A binder for this site on PRTRC system protein C from Chloroflexota faced a mixed chemical problem. Loops offered exposed backbone and charged side chains, which give up water only at a cost, while a neighbouring helix and strands offered greasy side chains interspersed with polar ones. The binder was a nanobody, numbered here sequentially along its chain. All structures and effects on binding were computed, and none was measured.

Target sequence: MTEQNPNTQPRIFKIGTTTIVEDESMSGKSLNEIKLNLQRTYPEVTHANIRETTLEDGSICYHFISRPGRKG

Starting nanobody: QVQLVESGGGLVQPGGSLRLSCAASGFTSSNYSMYWVRQAPGKGPEWLSHMSSSGRYTKYTDSVKGRFTISRDNAKNTLYLQMNSLKPDDTAVYYCVAEDFGGGLKTYWGQGTQVTVSS

The two are predicted to dock like this:
């Protein structure tokens, strides 16, 4: 049974070797909103593929993966 | 193609309960997150709750936390919002929203279902 009304652990965002943990300013925001904010600092997320994984503690991790062959 | 159809709205007295449903169809993968959003007359949209594709991430805005519960039946591709302890301030059109992060973050909205809480 799904328990009522839990806020879960924060989401995790990975961009290459950088790991960003969801804070209050990101809480609940859509992936598009988060991507638009992140691309100001991390331009490589603009065209990245997004993959979802689950970490061992149950947290959701979104990987921003740059496409192969892209050169800046 | 992608469709989201909300149902379960109606008129209810303060303190009552409603369960909204959102039937999803036309997605080519399970790589989409789901939201409930409401819009009261003369106000901007309020994003109430968010559930990841796996259901392992959920988030509620403070105004509904403890009263509303988001849930998902993956076998039926249906999202639910259980609304308890309803107040007149909960009166709004409620929308189901999907974000397809596997498909370029395209966002889909349902038509909305009216919830009216009045004594």
């Amino acid at each position: 049974m799904t328990e009522q009304n839990p806020n879960t652990q924060p989401r995790i965002f990975k961009i290459g070797t950088t790991t960003i943990v969801e804070d209050e300013s990101m809480s609940g925001k859509s992936l598009n909103e988060i991507k638009l904010n992140l691309q100001r600092t991390y331009p490589e997320v603009t065209h990245a593929n997004i993959r979802e994984t689950t970490l061992e503690d149950g947290s959701i991790c979104y990987h921003f993966i740059s496409r192969p062959g892209r050169k800046g | 193609q992608v469709q989201l159809v909300e149902s379960g709205g109606g008129l209810v007295q303060p303190g009552g309960s409603l369960r909204l449903s959102c039937a999803a169809s036309g997605f080519t993968s399970s790589n989409y997150s789901m939201y409930w959003v409401r819009q009261a007359p003369g106000k901007g949209p309020e994003w109430l709750s968010h559930m990841s594709s796996s259901g392992r991430y959920t988030k509620y805005t403070d105004s509904v936390k403890g009263r509303f519960t988001i849930s998902r039946d993956n076998a039926k591709n249906t999202l639910y919002l259980q609304m308890n302890s309803l107040k007149p301030d909960d009166t709004a059109v409620y929308y189901c929203v999907a974000e397809d992060f596997g498909g370029g973050l395209k966002t889909y909205w349902g038509q909305g279902t009216q919830v009216t809480v009045s004594s």

In the starting model, the nanobody's CDR2 lay along the target's loops, while CDR3 met the surface around target Leu31. Each variant carried several nanobody edits and was compared with the template, the best design up to that point.

Upon Ser52Gln and Tyr57Phe in CDR2, the complex was predicted to form far less readily. Ser52 had only grazed the target, whereas Tyr57 had rested against target Arg11 and hydrogen-bonded to Glu22 and the Gly28 backbone. Phenylalanine lacks the hydroxyl for such bonds, but the variant could not be placed reliably, so the cause remained uncertain.

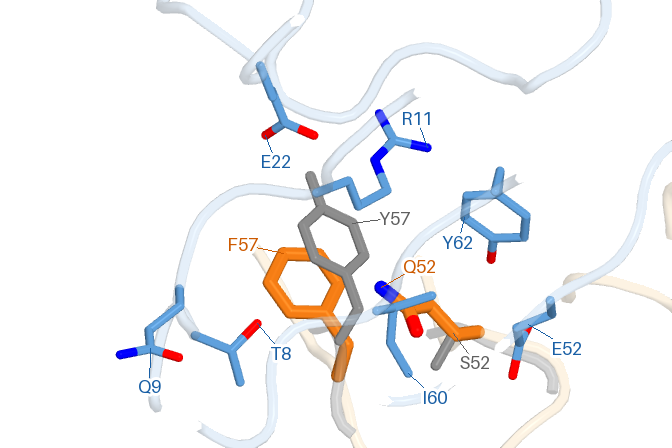
Ser52Gln and Tyr57Phe overlaid on the template's pose near target Arg11, Glu22 and Glu52, with old side chains gray, new ones orange and target residues blue. In every panel, a dashed line is a polar contact in that particular model; a bond that most other predictions lack is treated as absent in the text.

The Ser52Lys and Glu99Pro variant's engagement with the target likely faded sharply, and no dependable pose emerged. Glu99, in CDR3, had hydrogen-bonded to the backbone of target Leu31 and Asn32. A carboxylate suits exposed backbone amides, and proline offers no substitute, though the long lysine may also have interfered.

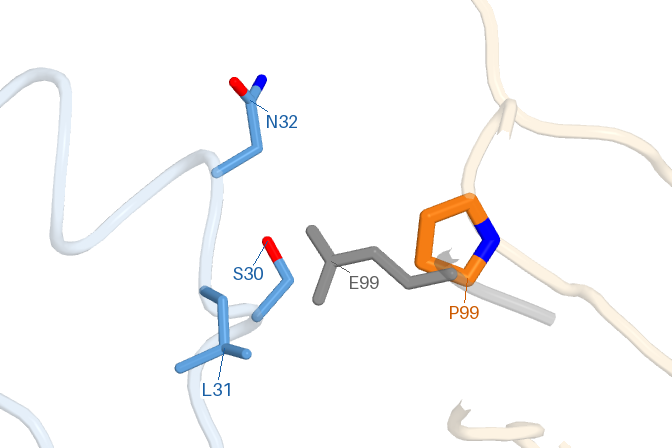
Glu99Pro overlaid on the template's pose beside target Ser30, Leu31 and Asn32.

Following Arg56Tyr and Tyr57Phe, the target was expected to be bound far worse than by the template. Arg56 had lain against target Thr54 and Ile60, its backbone bonding to Thr8. A rigid ring may have replaced that flexible chain poorly just as the neighbouring hydroxyl disappeared, but the new contacts could not be established.

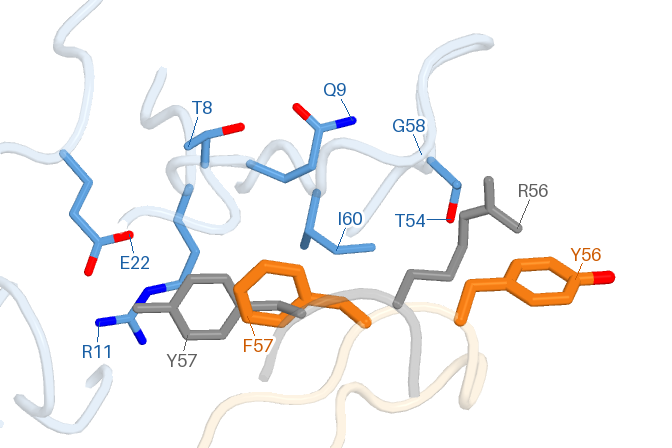
Arg56Tyr and Tyr57Phe near target Thr8, Glu22, Thr54 and Ile60.

With Ser52Asn, Asp100Arg and Lys106Thr, predicted affinity fell steeply and the binding geometry became uncertain. Ser52 had made only slight contact, and the two CDR3 residues no persistent contact at all. The old contacts therefore did not explain the loss.

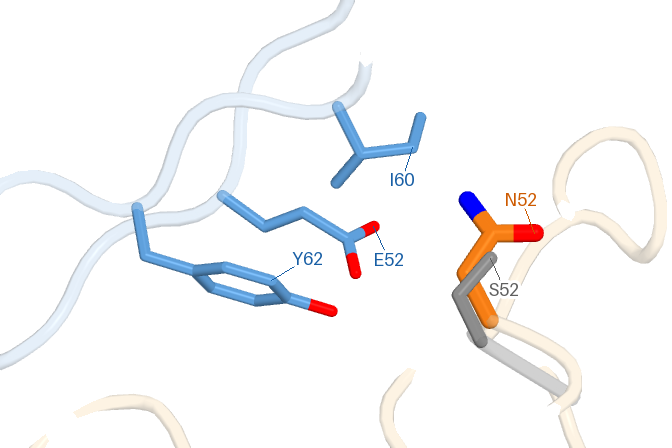
Ser52Asn beside target Glu52, Ile60 and Tyr62.

Upon Tyr57Pro and Leu105Gly, the modelled complex formed far less readily, with no trustworthy arrangement. Leu105, in CDR3, had nestled against target Leu31, Asn32, Lys35 and Ile50. Glycine removed that hydrophobic cover, while proline removed the tyrosine's ring and hydroxyl and constrained the backbone. Either could have been costly.

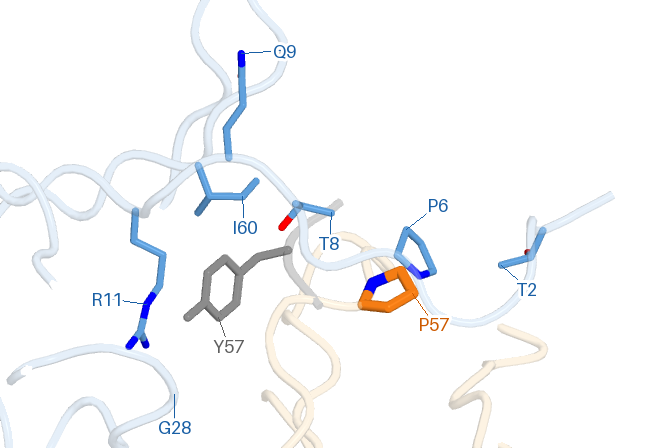
Tyr57Pro overlaid on the template's pose near target Thr8, Arg11 and Gly28.

The Tyr35Lys and Phe101His variant's engagement likely weakened greatly, leaving its position unresolved. Tyr35, in CDR1, had touched target Ser30, and Phe101, in CDR3, had sat among target Leu31, Ile50, Glu52 and Tyr62. Both replacements were more polar, and histidine probably suited that largely greasy patch less well.

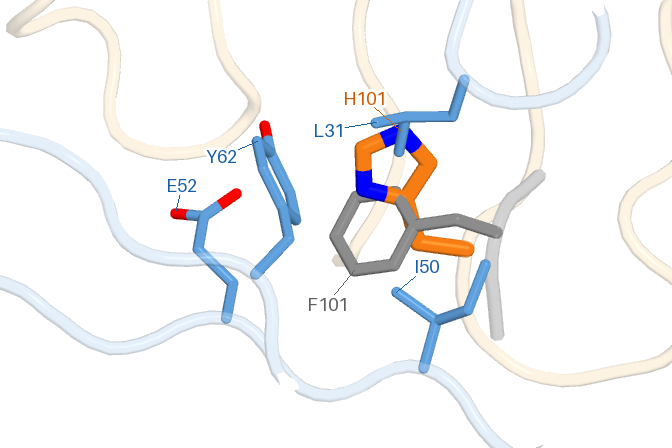
Phe101His overlaid on the template's pose among target Leu31, Ile50, Glu52 and Tyr62.

Following Ser52Val, Arg56Asn and Tyr57Ile, predicted binding was far worse than the template's, and no credible pose was found. Asparagine shortened the side chain that had reached target Thr54 and Ile60, and isoleucine's side chain could not hydrogen-bond to target Glu22. This was also another unfavourable variant with something larger than serine at position 52.

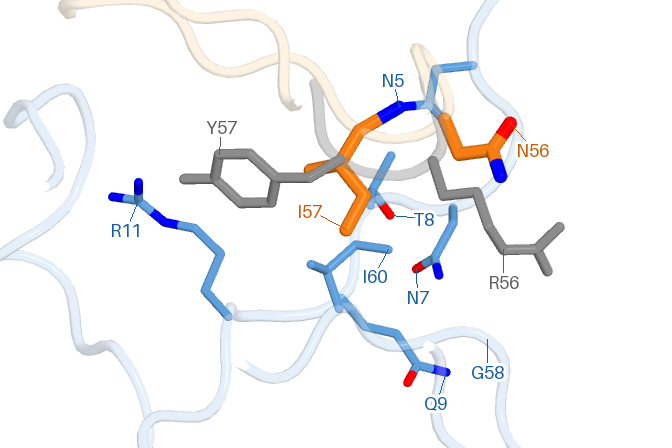
Arg56Asn and Tyr57Ile near target Thr8, Arg11 and Ile60.

When Ser54Asp and Tyr57Phe modified CDR2, computed affinity fell. Ser54 had scarcely met the target, whereas Asp54 hydrogen-bonded to target Thr54 but brought its negative charge near Glu52. Phe57 lost the tyrosine's bonds and lay against target Gln9, Pro10, Arg11, Ser59 and Ile60. Backbone bonds from nanobody residues 56 and 58 to target Thr8 were also lost. New contacts, including one from nanobody Tyr35 to the target's Leu31 backbone, apparently did not compensate.

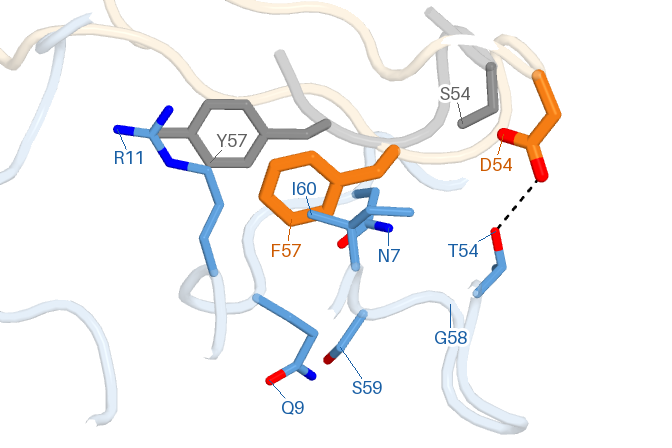
Ser54Asp and Tyr57Phe near target Gln9, Arg11, Thr54 and Ile60.

Upon His50Asp and Tyr57Ser, the complex was expected to form far less readily, and its geometry was unsettled. Both original CDR2 residues had hydrogen-bonded to the backbone of target Gly28. The replacements were polar but shorter, and perhaps could not span the gap.

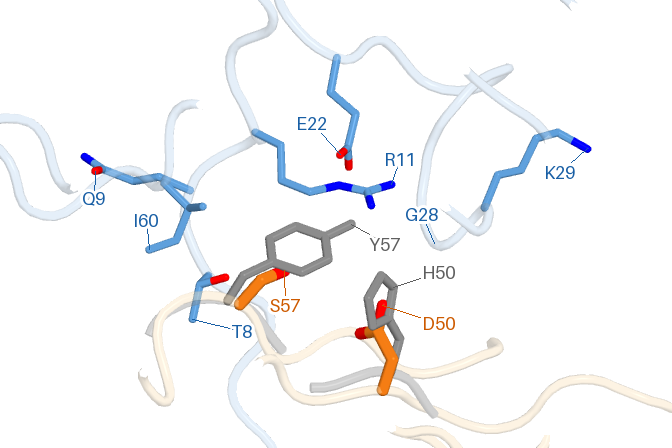
His50Asp and Tyr57Ser overlaid on the template's pose near target Glu22 and Gly28.

The Ser33Glu, Tyr57Pro and Leu105Gly variant's engagement likely dropped far below the template's, again without a reliable pose. Ser33, in CDR1, had merely brushed target Tyr62. Glutamate there did not rescue the other two edits, which had already fared badly together.

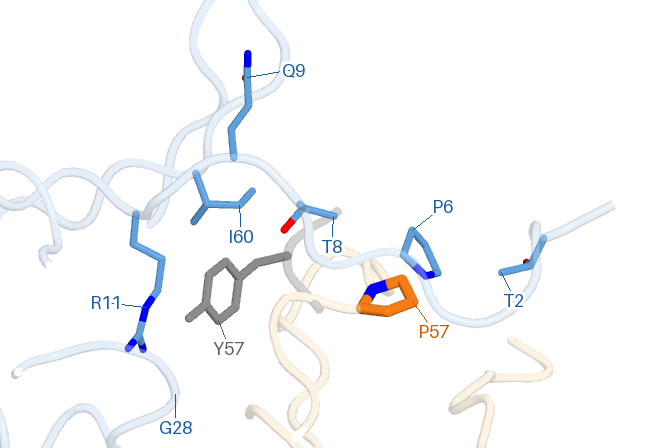
Tyr57Pro overlaid on the template's pose near target Gln9, Arg11 and Gly28.

Following Ser54Asp, Arg56Met and Glu99Asp, the target was predicted to be bound less well, and the pose shifted. Asp54 again bonded to target Thr54 while approaching Glu52, and Met56 kept no lasting contact. The shorter Asp99 held the backbone of target Leu31 but no longer that of Asn32, suggesting that reach mattered as well as charge. Nanobody Tyr35 gained contacts, but Tyr57 lost its bonds to target Glu22 and Gly28.

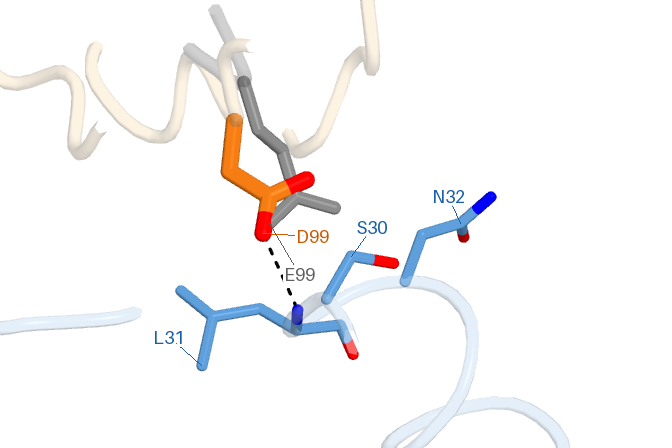
Glu99Asp beside target Ser30, Leu31 and Asn32.

With Ser33Met, Lys59His and Glu99Ile, modelled affinity fell markedly, and the nanobody could not be located with confidence. Lys59, in CDR2, had stretched along target Asn7 and Gly28 and hydrogen-bonded to Ser27. Histidine is shorter and mostly neutral, and isoleucine has no carboxylate, so both loops probably lost polar attachments.

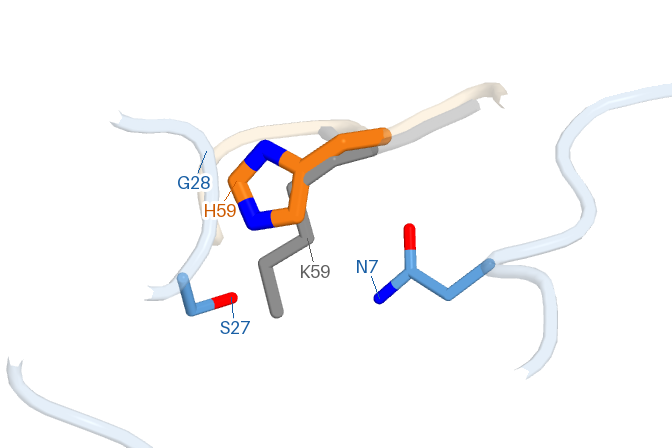
Lys59His overlaid on the template's pose near target Asn7, Ser27 and Gly28.

Upon Ser33Ala, Ser53Leu and Leu105Phe, the computed complex formed less readily. Leucine could not keep the hydrogen bond from CDR2 Ser53 to target Glu52, and phenylalanine put a broad ring where Leu105 had fitted against the target's helix. With the pose in doubt, the loss could not be assigned to any one edit.

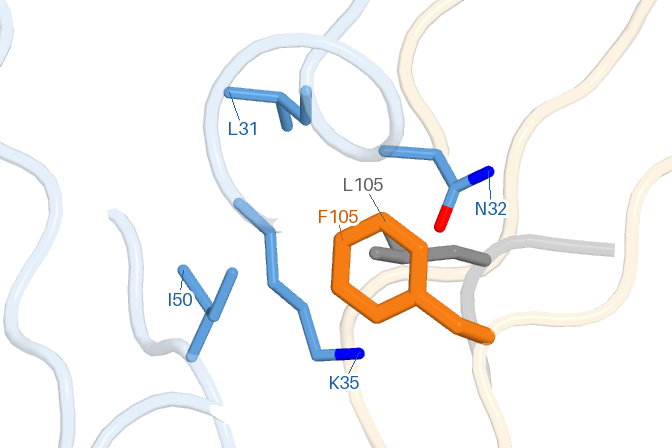
Leu105Phe beside target Leu31, Asn32, Lys35 and Ile50.

The Arg56Tyr, Lys59Leu and Glu99Trp variant's engagement likely diminished greatly, and no convincing pose remained. Three flexible, charged side chains became neutral and more hydrophobic. Neither leucine at target Ser27 nor tryptophan at the Leu31 and Asn32 backbone was likely to reproduce the former hydrogen bonds.

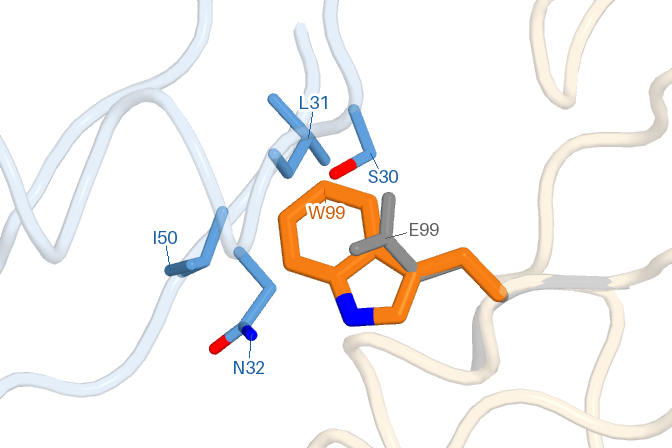
Glu99Trp overlaid on the template's pose near target Ser30, Leu31, Asn32 and Ile50.

Following Thr58Arg and Lys59Arg in CDR2, the target was predicted to be bound better, and this variant became the template. Arg58 gave up threonine's bond to the target's Pro6 backbone, but kept the main-chain bonds to Thr8 and now leaned against that residue. Arg59 retained the bond to target Ser27, adding a salt bridge with Glu22 and a bond to the Thr8 backbone. Its guanidinium group, able to serve several acceptors at once, plausibly drove the gain, although the edits were not separated. Nanobody Tyr57 also reached target Pro10, while Ser53 lost its bond to target Glu52, which thus appeared dispensable.

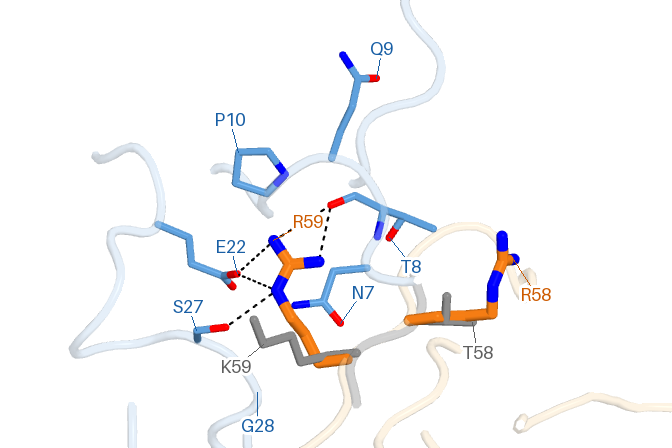
Thr58Arg and Lys59Arg near target Thr8, Glu22, Ser27 and Gly28.

When His50Gln, Ser54Met and Phe101Arg modified the new template, predicted affinity fell sharply and the pose became unreliable. The edits replaced the histidine bonded to target Gly28, enlarged a peripheral serine and put a charge at the patch around target Leu31 and Ile50. As with histidine earlier, a polar residue at 101 may have been a poor match, even with target Glu52 nearby.

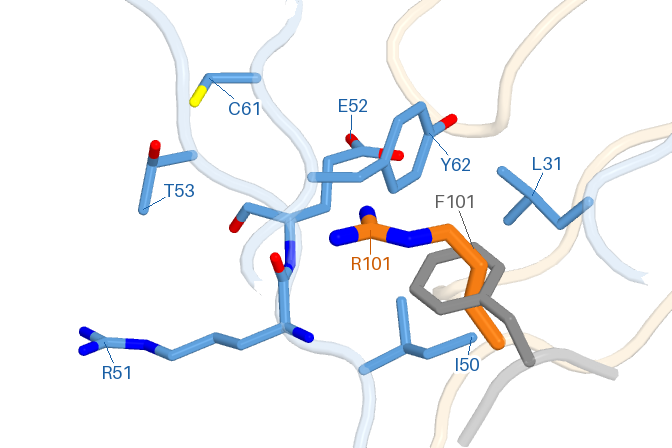
Phe101Arg overlaid on the template's pose near target Leu31, Ile50, Glu52 and Tyr62.

Upon Tyr35Phe, Ser53Phe and Arg58Met, the complex was expected to form more readily, and all three edits passed into the template. Phe35 touched target Ser30 as tyrosine had, and Phe53 made no sustained contact where serine had skimmed target Glu52. Met58 preserved arginine's contacts with target Thr8, so a charge there seemed unnecessary. Nanobody Arg59 settled closer against target Ser27, but these small differences did not clearly explain the gain.

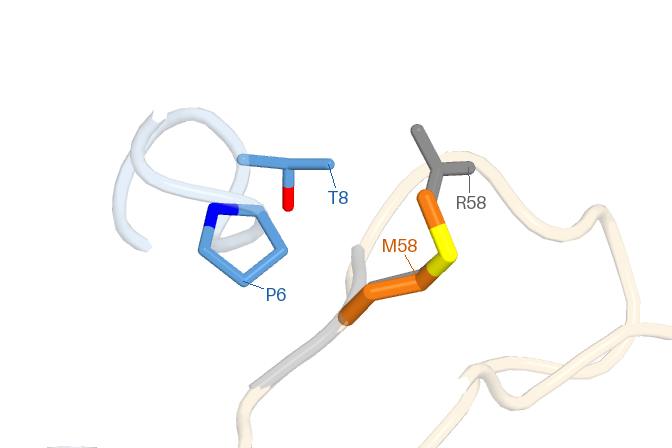
Arg58Met beside target Pro6 and Thr8.

The Arg56Val, Arg59Tyr and Glu99Tyr variant's engagement likely fell far below the template's, with no secure placement. Tyrosine could not maintain Arg59's salt bridge with target Glu22 and was a doubtful substitute for the Glu99 carboxylate. Valine also lacked Arg56's reach toward target Thr54 and Ile60.

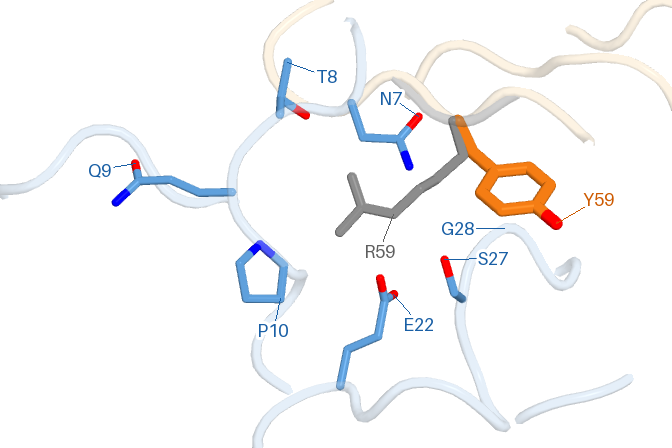
Arg59Tyr overlaid on the template's pose near target Thr8, Glu22 and Ser27.

The best design overall therefore differed from the start by Tyr35Phe, Ser53Phe, Thr58Met and Lys59Arg. It was predicted to bind far better, through a confidently modelled interface.

Final nanobody: QVQLVESGGGLVQPGGSLRLSCAASGFTSSNYSMFWVRQAPGKGPEWLSHMSFSGRYMRYTDSVKGRFTISRDNAKNTLYLQMNSLKPDDTAVYYCVAEDFGGGLKTYWGQGTQVTVSS

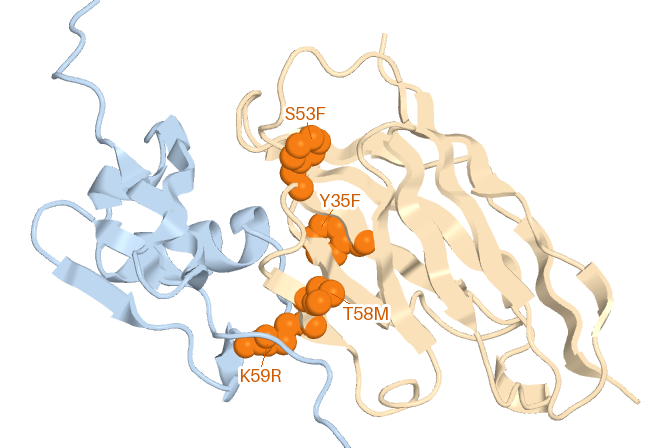
The final complex, with the target pale blue, the nanobody pale orange and the side chains changed from the start as orange spheres.

The predictions favoured a binder whose CDR2 met the target's loops with well-placed hydrogen bonds. That meant main-chain pairing from position 58 to target Thr8, with methionine alongside, and arginine at 59 joining target Glu22, Ser27 and Thr8. It also meant tyrosine at 57 for target Arg11, Glu22 and Gly28, histidine at 50 for the Gly28 backbone, and arginine at 56 against target Thr54 and Ile60. In CDR3 they favoured a full-length glutamate at 99 for the backbone of target Leu31 and Asn32, with hydrophobic Phe101 and Leu105 covering target Leu31 and Ile50. Phenylalanine was accepted at 35 and 53.

Because no edit was tested alone, the cautions remained inferences. The predictions disfavoured removing the hydroxyl at 57, enlarging Ser52, placing an acid at 54 near target Glu52, making 101 polar, and exchanging the long charged side chains at 56, 59 and 99 for shorter or neutral ones.